The target is a cupin domain protein from Pseudodesulfovibrio, or possibly one domain of it: MPDITRMFRGPLNDFEVEVVFGGTEDTSPYEAHTYEEYVFLAEGEIVVTRDDRDEPETFTGPAYLHVPTGVMHSFDLRKTPTRLVVIHPARNDGGV

The starting binder is a nanobody: QVQLQESGGGLVQAGGSLRLSCAASGRTSDIDYMGWFRQAPGKEREFVATVELSTGSTVYADFVKGRFTLSRDNAKNMVYLQMNSLKPEDTAVYYCGAFVPIRDSPSGGYYIYWGQGTQVTVSS

Numbering runs sequentially along each chain, not by an antibody scheme. The site lies mainly on target loops Y30–Y35, D51–R53 and P68–M72. The binder's CDR3 loop covers target E31–T34, G70 and M72, while its framework meets target D51, R53, T69 and G70.

None of these binders has been made or assayed; structures and outcomes alike are computed. Each candidate is one edit to the incumbent, the best design so far.

## Candidate 1: Y111R

Binder Y111 only grazes target M72. Does Y111R raise, lower or preserve binding?

It is predicted to preserve it, and the incumbent stays. Arginine grazes M72 too, and its charge apparently finds no partner.

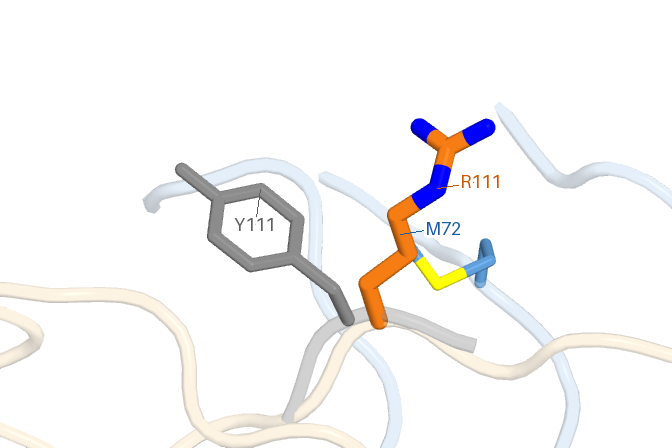
Y111R beside target M72, with the old side chain gray, the new one orange and the target blue. Throughout, dashed lines are the polar contacts of just the one model drawn; only those that persist from model to model count as bonds in the text.

## Candidate 2: S107I

Binder S107 hydrogen-bonds to target E31. Would the nanobody bind better or worse after S107I?

Worse, by prediction. The candidate has no reliable bound pose. Isoleucine lacks a hydroxyl to offer the glutamate, which may explain the loss.

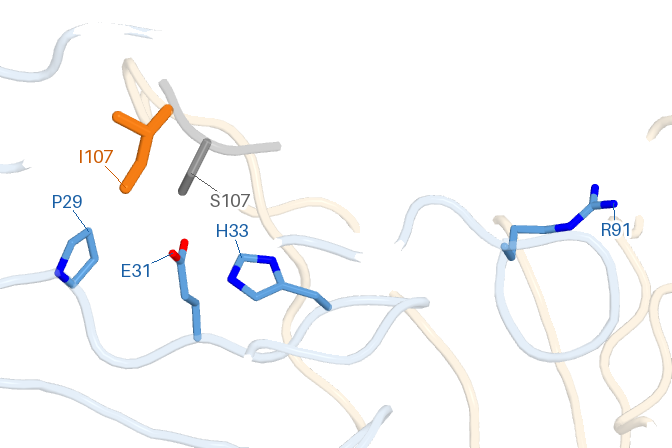
S107I with target P29, E31, H33 and R91.

## Candidate 3: Y111Q

Does Y111Q, replacing the tyrosine that brushes target M72, compromise binding?

No, it is a predicted improvement and is carried forward. Q111 packs against M72, perhaps because a slim, neutral side chain settles there more easily than tyrosine or arginine.

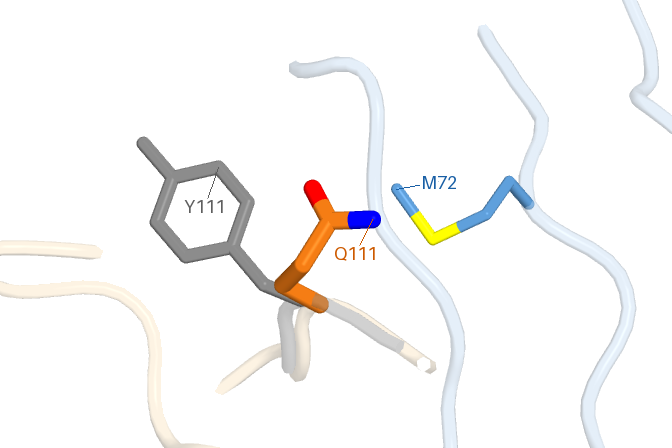
Y111Q with target M72.

## Candidate 4: F99M

Binder F99 now rests on target T34 and G70. Is the F99M candidate stronger or weaker than the incumbent?

Stronger, as modelled, and the edit is kept. M99 lies against target H33 and T34. In the framework, Q39 gains a hydrogen bond to the target D52 backbone, while E44 bonds to target H66 and meets P68. A flexible chain in place of a rigid ring may let the whole nanobody seat better.

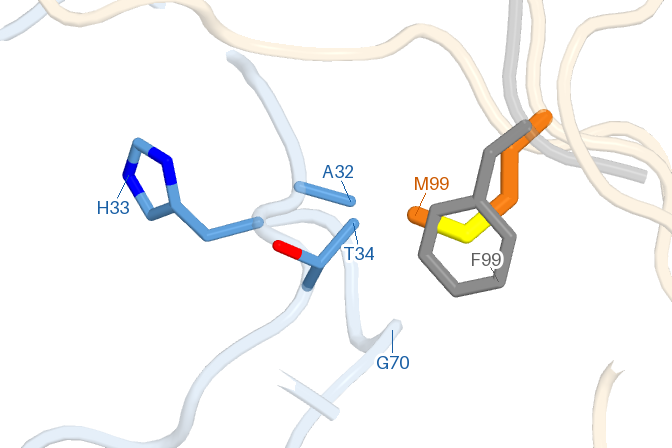
F99M with target A32, H33, T34 and G70.

## Candidate 5: I102V

Binder I102 lies against target E31. Does binding get worse or better with I102V?

Far worse, the prediction says. Valine hardly reaches E31. Binder Q39 loses its bond to target D52, and binder R45 and W114 lose their packing against target D52 and G70, respectively. Side-chain length here seems to help position the rest of the interface.

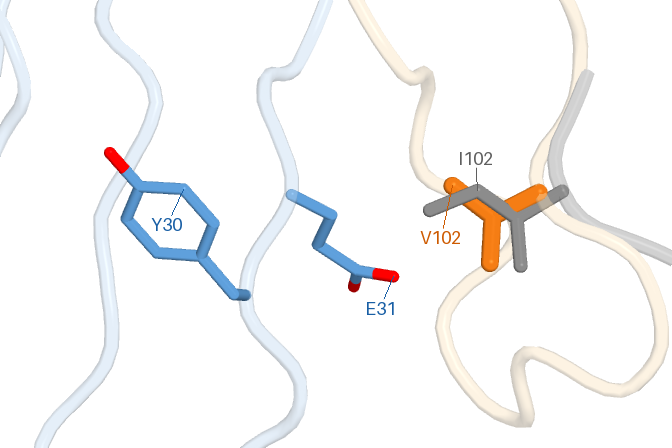
I102V with target Y30 and E31.

## Candidate 6: G109Y

Binder G109 skims target E31, A32 and H33. How does G109Y rate as an edit?

Very harmful to predicted binding. No dependable pose emerges, plausibly because a large ring cannot fit where glycine passes the target loop.

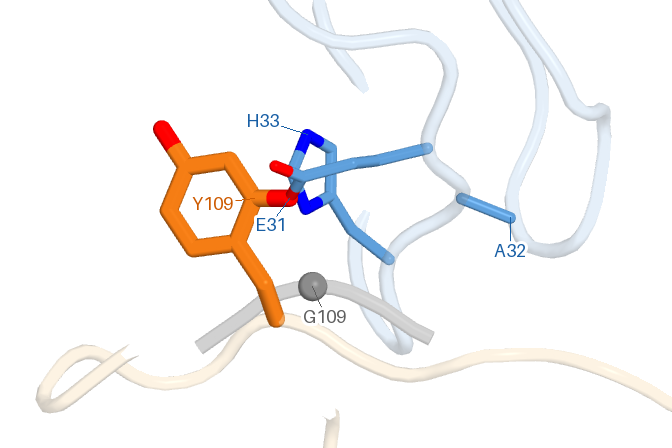
G109Y with target E31, A32 and H33.

## Candidate 7: I112P

Binder I112 sits against target G70 and M72. Does I112P raise, lower or preserve binding?

It sharply lowers computed binding. P112 contacts target A32 and M72, and binder M99 picks up target G70, but binder Q39 and R45 lose their hold on target D52. Proline's constrained backbone may shift the framework away from that loop.

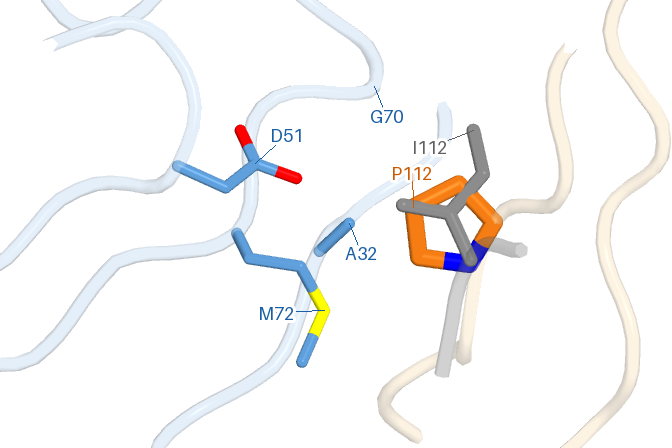
I112P with target A32, D51, G70 and M72.

## Candidate 8: Y110L

Binder Y110 shares a backbone-to-backbone hydrogen bond with target A32 and leans on T34. Would binding be better or worse after Y110L?

Neither; it is expected to be similar, so tyrosine stays. Leucine keeps the backbone bond and rests on target H33, though binder M99 loses target T34. Another sizeable hydrophobic side chain apparently serves.

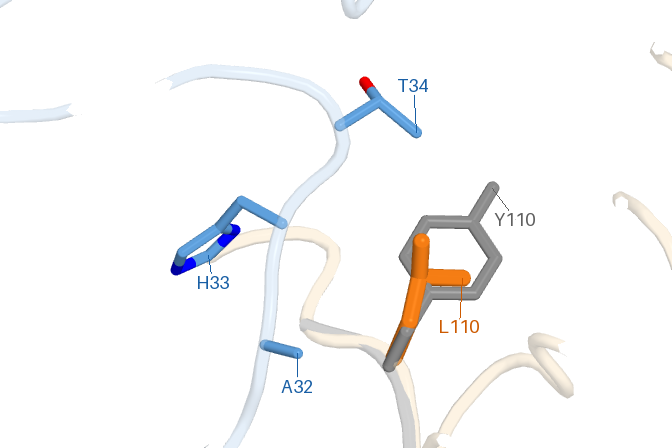
Y110L with target A32, H33 and T34.

## Candidate 9: S105Y

Binder S105 hydrogen-bonds to target E31. Does S105Y compromise binding?

Yes, severely, in the prediction. Y105 makes no lasting contact with the target. Its hydroxyl probably sits too far from the backbone to stand in for serine's.

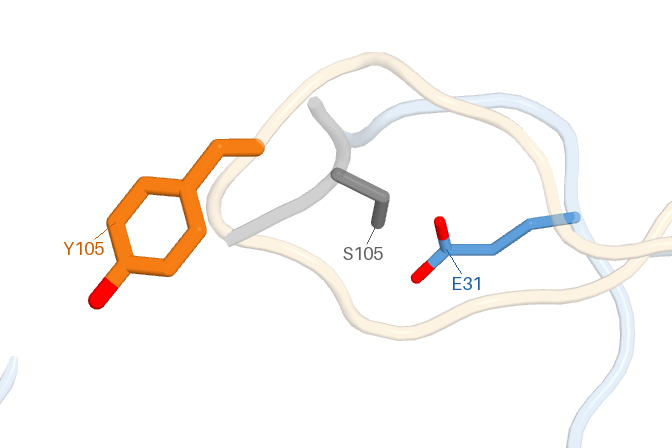
S105Y with target E31.

## Candidate 10: Y110T

Binder Y110 pairs with the target A32 backbone and covers T34. Is the Y110T candidate stronger or weaker than the incumbent?

Much weaker, as computed, and without a trustworthy pose. Short, branched threonine may offer too little nonpolar surface to support the backbone pairing.

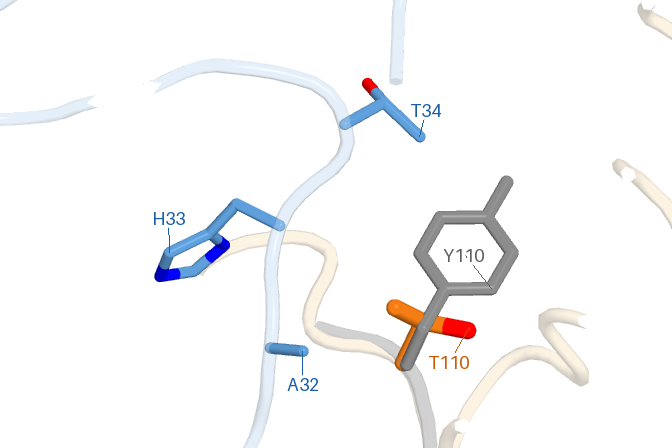
Y110T with target A32, H33 and T34.

## Candidate 11: Y110D

Does binding get worse or better when Y110D replaces that same tyrosine on target A32 and T34?

It is predicted to get far worse, with no convincing placement on the target. Aspartate likely gives up hydrophobic packing while bringing a negative charge near target E31.

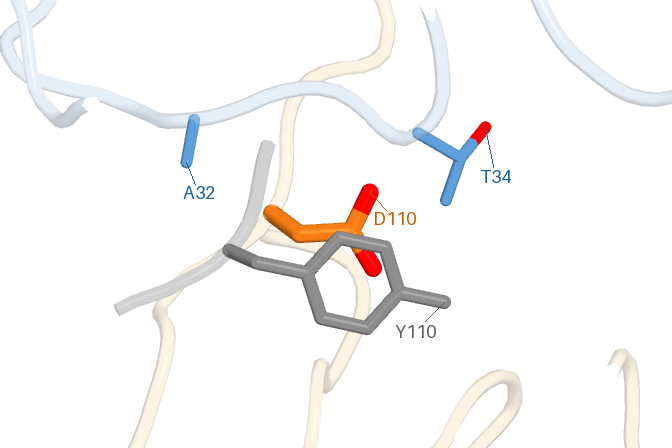
Y110D with target A32 and T34.

## Candidate 12: I112A

Binder I112 contacts target G70 and M72. How does I112A rate?

Beneficial, by prediction, and this candidate becomes the incumbent. Alanine still meets M72. Binder M99 gains target A32 and G70, and binder Y110 adds packing against A32, although binder F47 leaves target T69. Removing bulk without proline's constraint seems to let the neighbours close in.

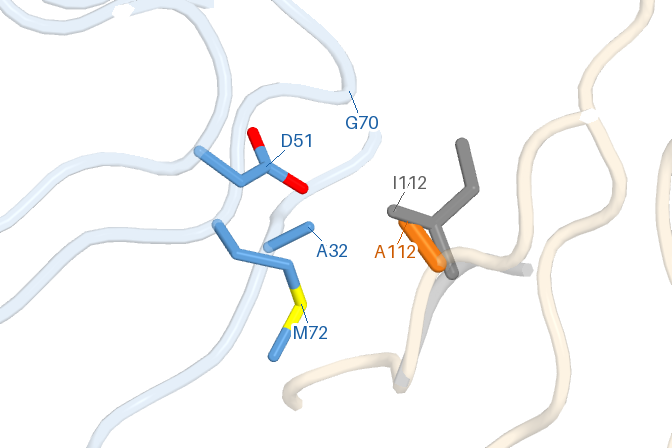
I112A with target A32, D51, G70 and M72.

## Candidate 13: G108R

Binder G108 has no consistent contact with the target. Does G108R raise, lower or preserve binding?

It preserves modelled binding and is not adopted. Arginine merely brushes target H33, suggesting that it mostly faces solvent.

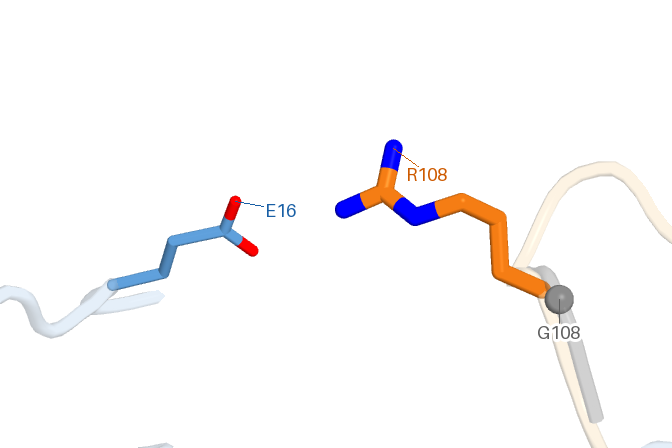
G108R with target E16.

## Candidate 14: T50E

Binder T50, in CDR2, makes no stable target contact. Would binding be better or worse after T50E?

Worse, according to the prediction. E50 only grazes target R91 and forms no salt bridge. The contacts do not explain the decline.

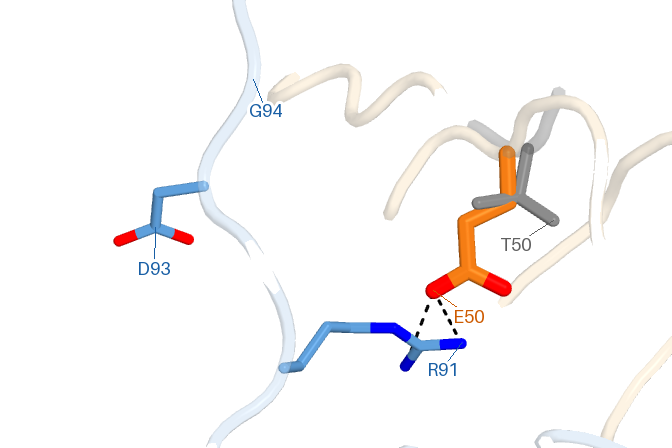
T50E with target R91, D93 and G94.

## Candidate 15: Y110F

Binder Y110 now packs against target A32 and T34 while bonding to the A32 backbone. Does Y110F compromise binding?

No, it is predicted to match the incumbent, which stays. Phenylalanine retains all these contacts, so the tyrosine hydroxyl appears dispensable.

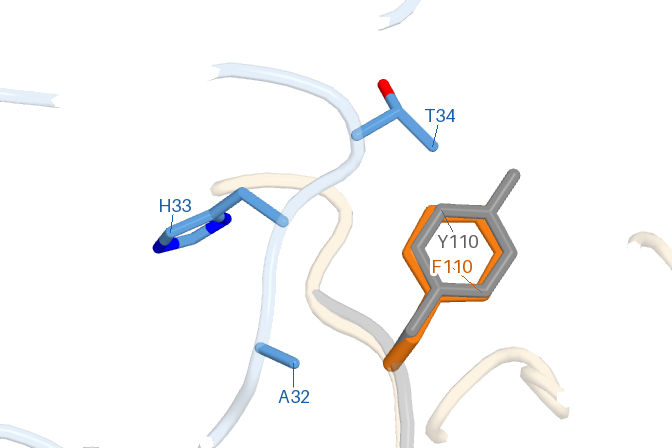
Y110F with target A32, H33 and T34.

## Candidate 16: I102Q

Binder I102 rests on target E31. Is the I102Q candidate stronger or weaker than the incumbent?

Neither; its computed binding is about on par, and isoleucine remains. Glutamine keeps the E31 packing and adds a hydrogen bond to the target Y30 backbone. Given valine's result, reach seems to matter more here than hydrophobicity.

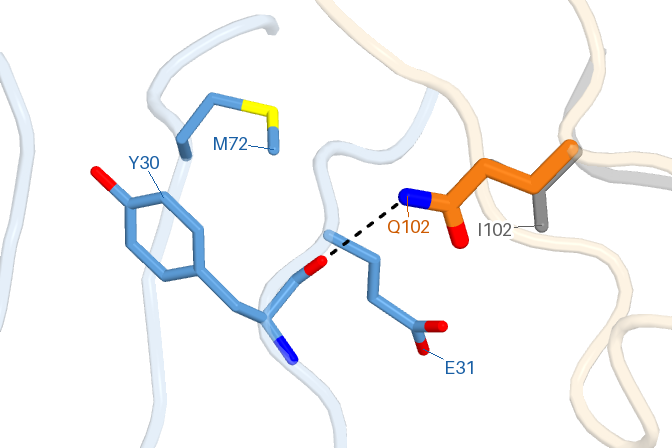
I102Q with target Y30, E31 and M72.

## Candidate 17: M99S

Binder M99 nestles among target A32, H33, T34 and G70. Does binding get worse or better with M99S?

Far worse, as modelled, and the pose becomes uncertain. Small, polar serine probably cannot fill the space between the two target loops.

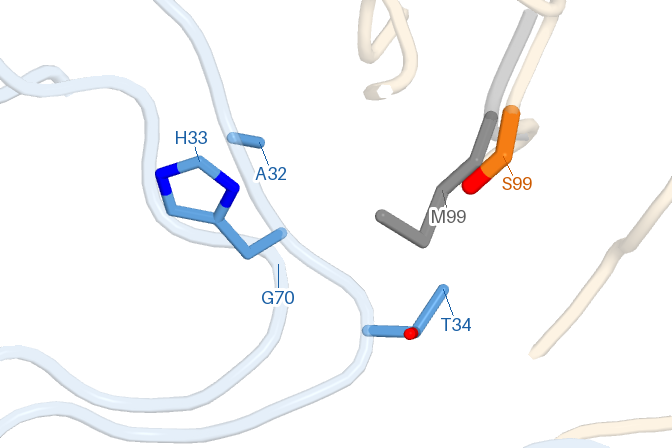
M99S laid onto the earlier design's pose, with target A32, H33, T34 and G70.

## Candidate 18: S107T

Binder S107 donates a hydrogen bond to target E31. How does S107T rate?

Neutral for predicted binding, so serine stays. Threonine keeps the bond, though binder S105 loses its own to E31. The contrast with isoleucine suggests that the hydroxyl is what counts.

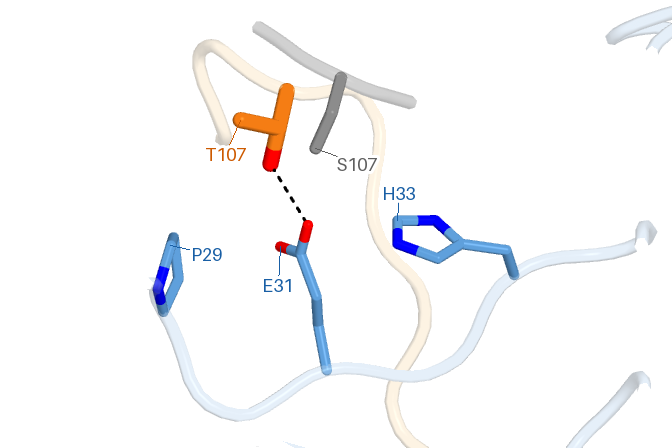
S107T with target P29, E31 and H33.

## Candidate 19: G109N

Binder G109 lightly touches target E31, A32 and H33. Does G109N raise, lower or preserve binding?

It is expected to lower it. Asparagine presses on E31 and hydrogen-bonds to H33, and the binder G108 backbone also bonds to H33. However, binder S105 and S107 both lose their bonds to E31, and binder M99 loses target G70. As with tyrosine, added bulk probably disturbs the loop, here costing more than the new contacts return.

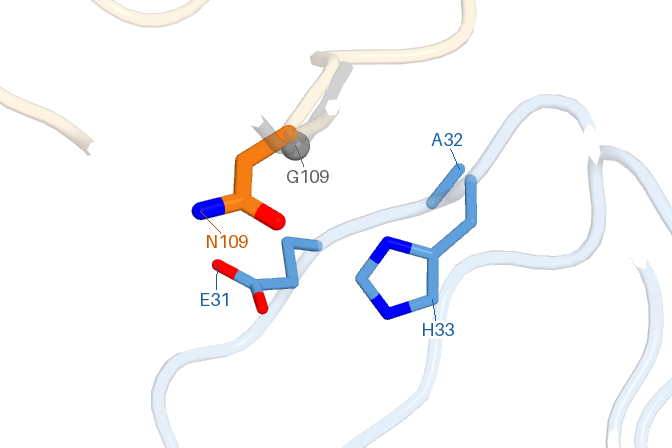
G109N with target E31, A32 and H33.

## Which design comes out best?

The last incumbent carries F99M/Y111Q/I112A. It is predicted to bind far better than the starting nanobody, with moderate confidence in the modelled interface.

Its sequence is: QVQLQESGGGLVQAGGSLRLSCAASGRTSDIDYMGWFRQAPGKEREFVATVELSTGSTVYADFVKGRFTLSRDNAKNMVYLQMNSLKPEDTAVYYCGAMVPIRDSPSGGYQAYWGQGTQVTVSS

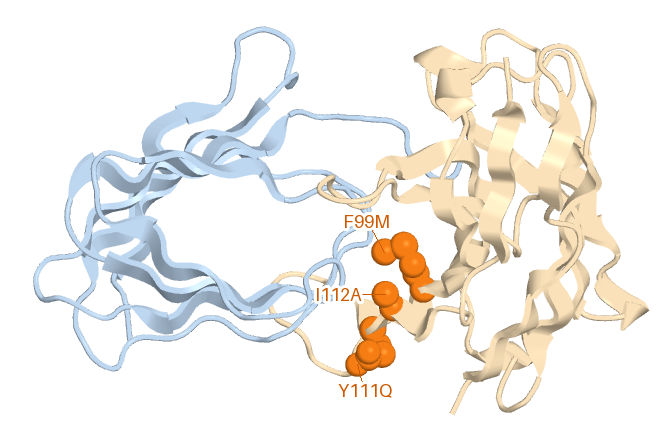
The final complex, with the target pale blue, the binder pale orange and the F99M/Y111Q/I112A side chains as orange spheres.

## What does this target want from a binder?

The predictions favor a hydrophobic centre over target A32–T34. At binder position 99, flexible methionine does best, spanning that stretch and target G70. Binder position 110 pairs with the A32 backbone and needs a sizeable, largely nonpolar side chain: tyrosine, phenylalanine or leucine. Against target M72, glutamine at binder position 111 and a small alanine at 112 are preferred.

Around target E31, they favor short hydroxyl side chains at binder positions 105 and 107, the reach of isoleucine or glutamine at 102, and glycine at 109. The framework completes the interface: binder Q39 and R45 hold target D52, binder W114 bonds to target D51, and binder E44 forms a salt bridge with target R50 and a hydrogen bond with H66. No candidate edits these framework residues, so their importance is inferred.

In the binder, the predictions argue against serine at 99, valine at 102, threonine or aspartate at 110, proline at 112 and glutamate at 50. They also discourage tyrosine at 105, isoleucine at 107 and added bulk at 109, where even new hydrogen bonds do not appear to make up for those lost to target E31.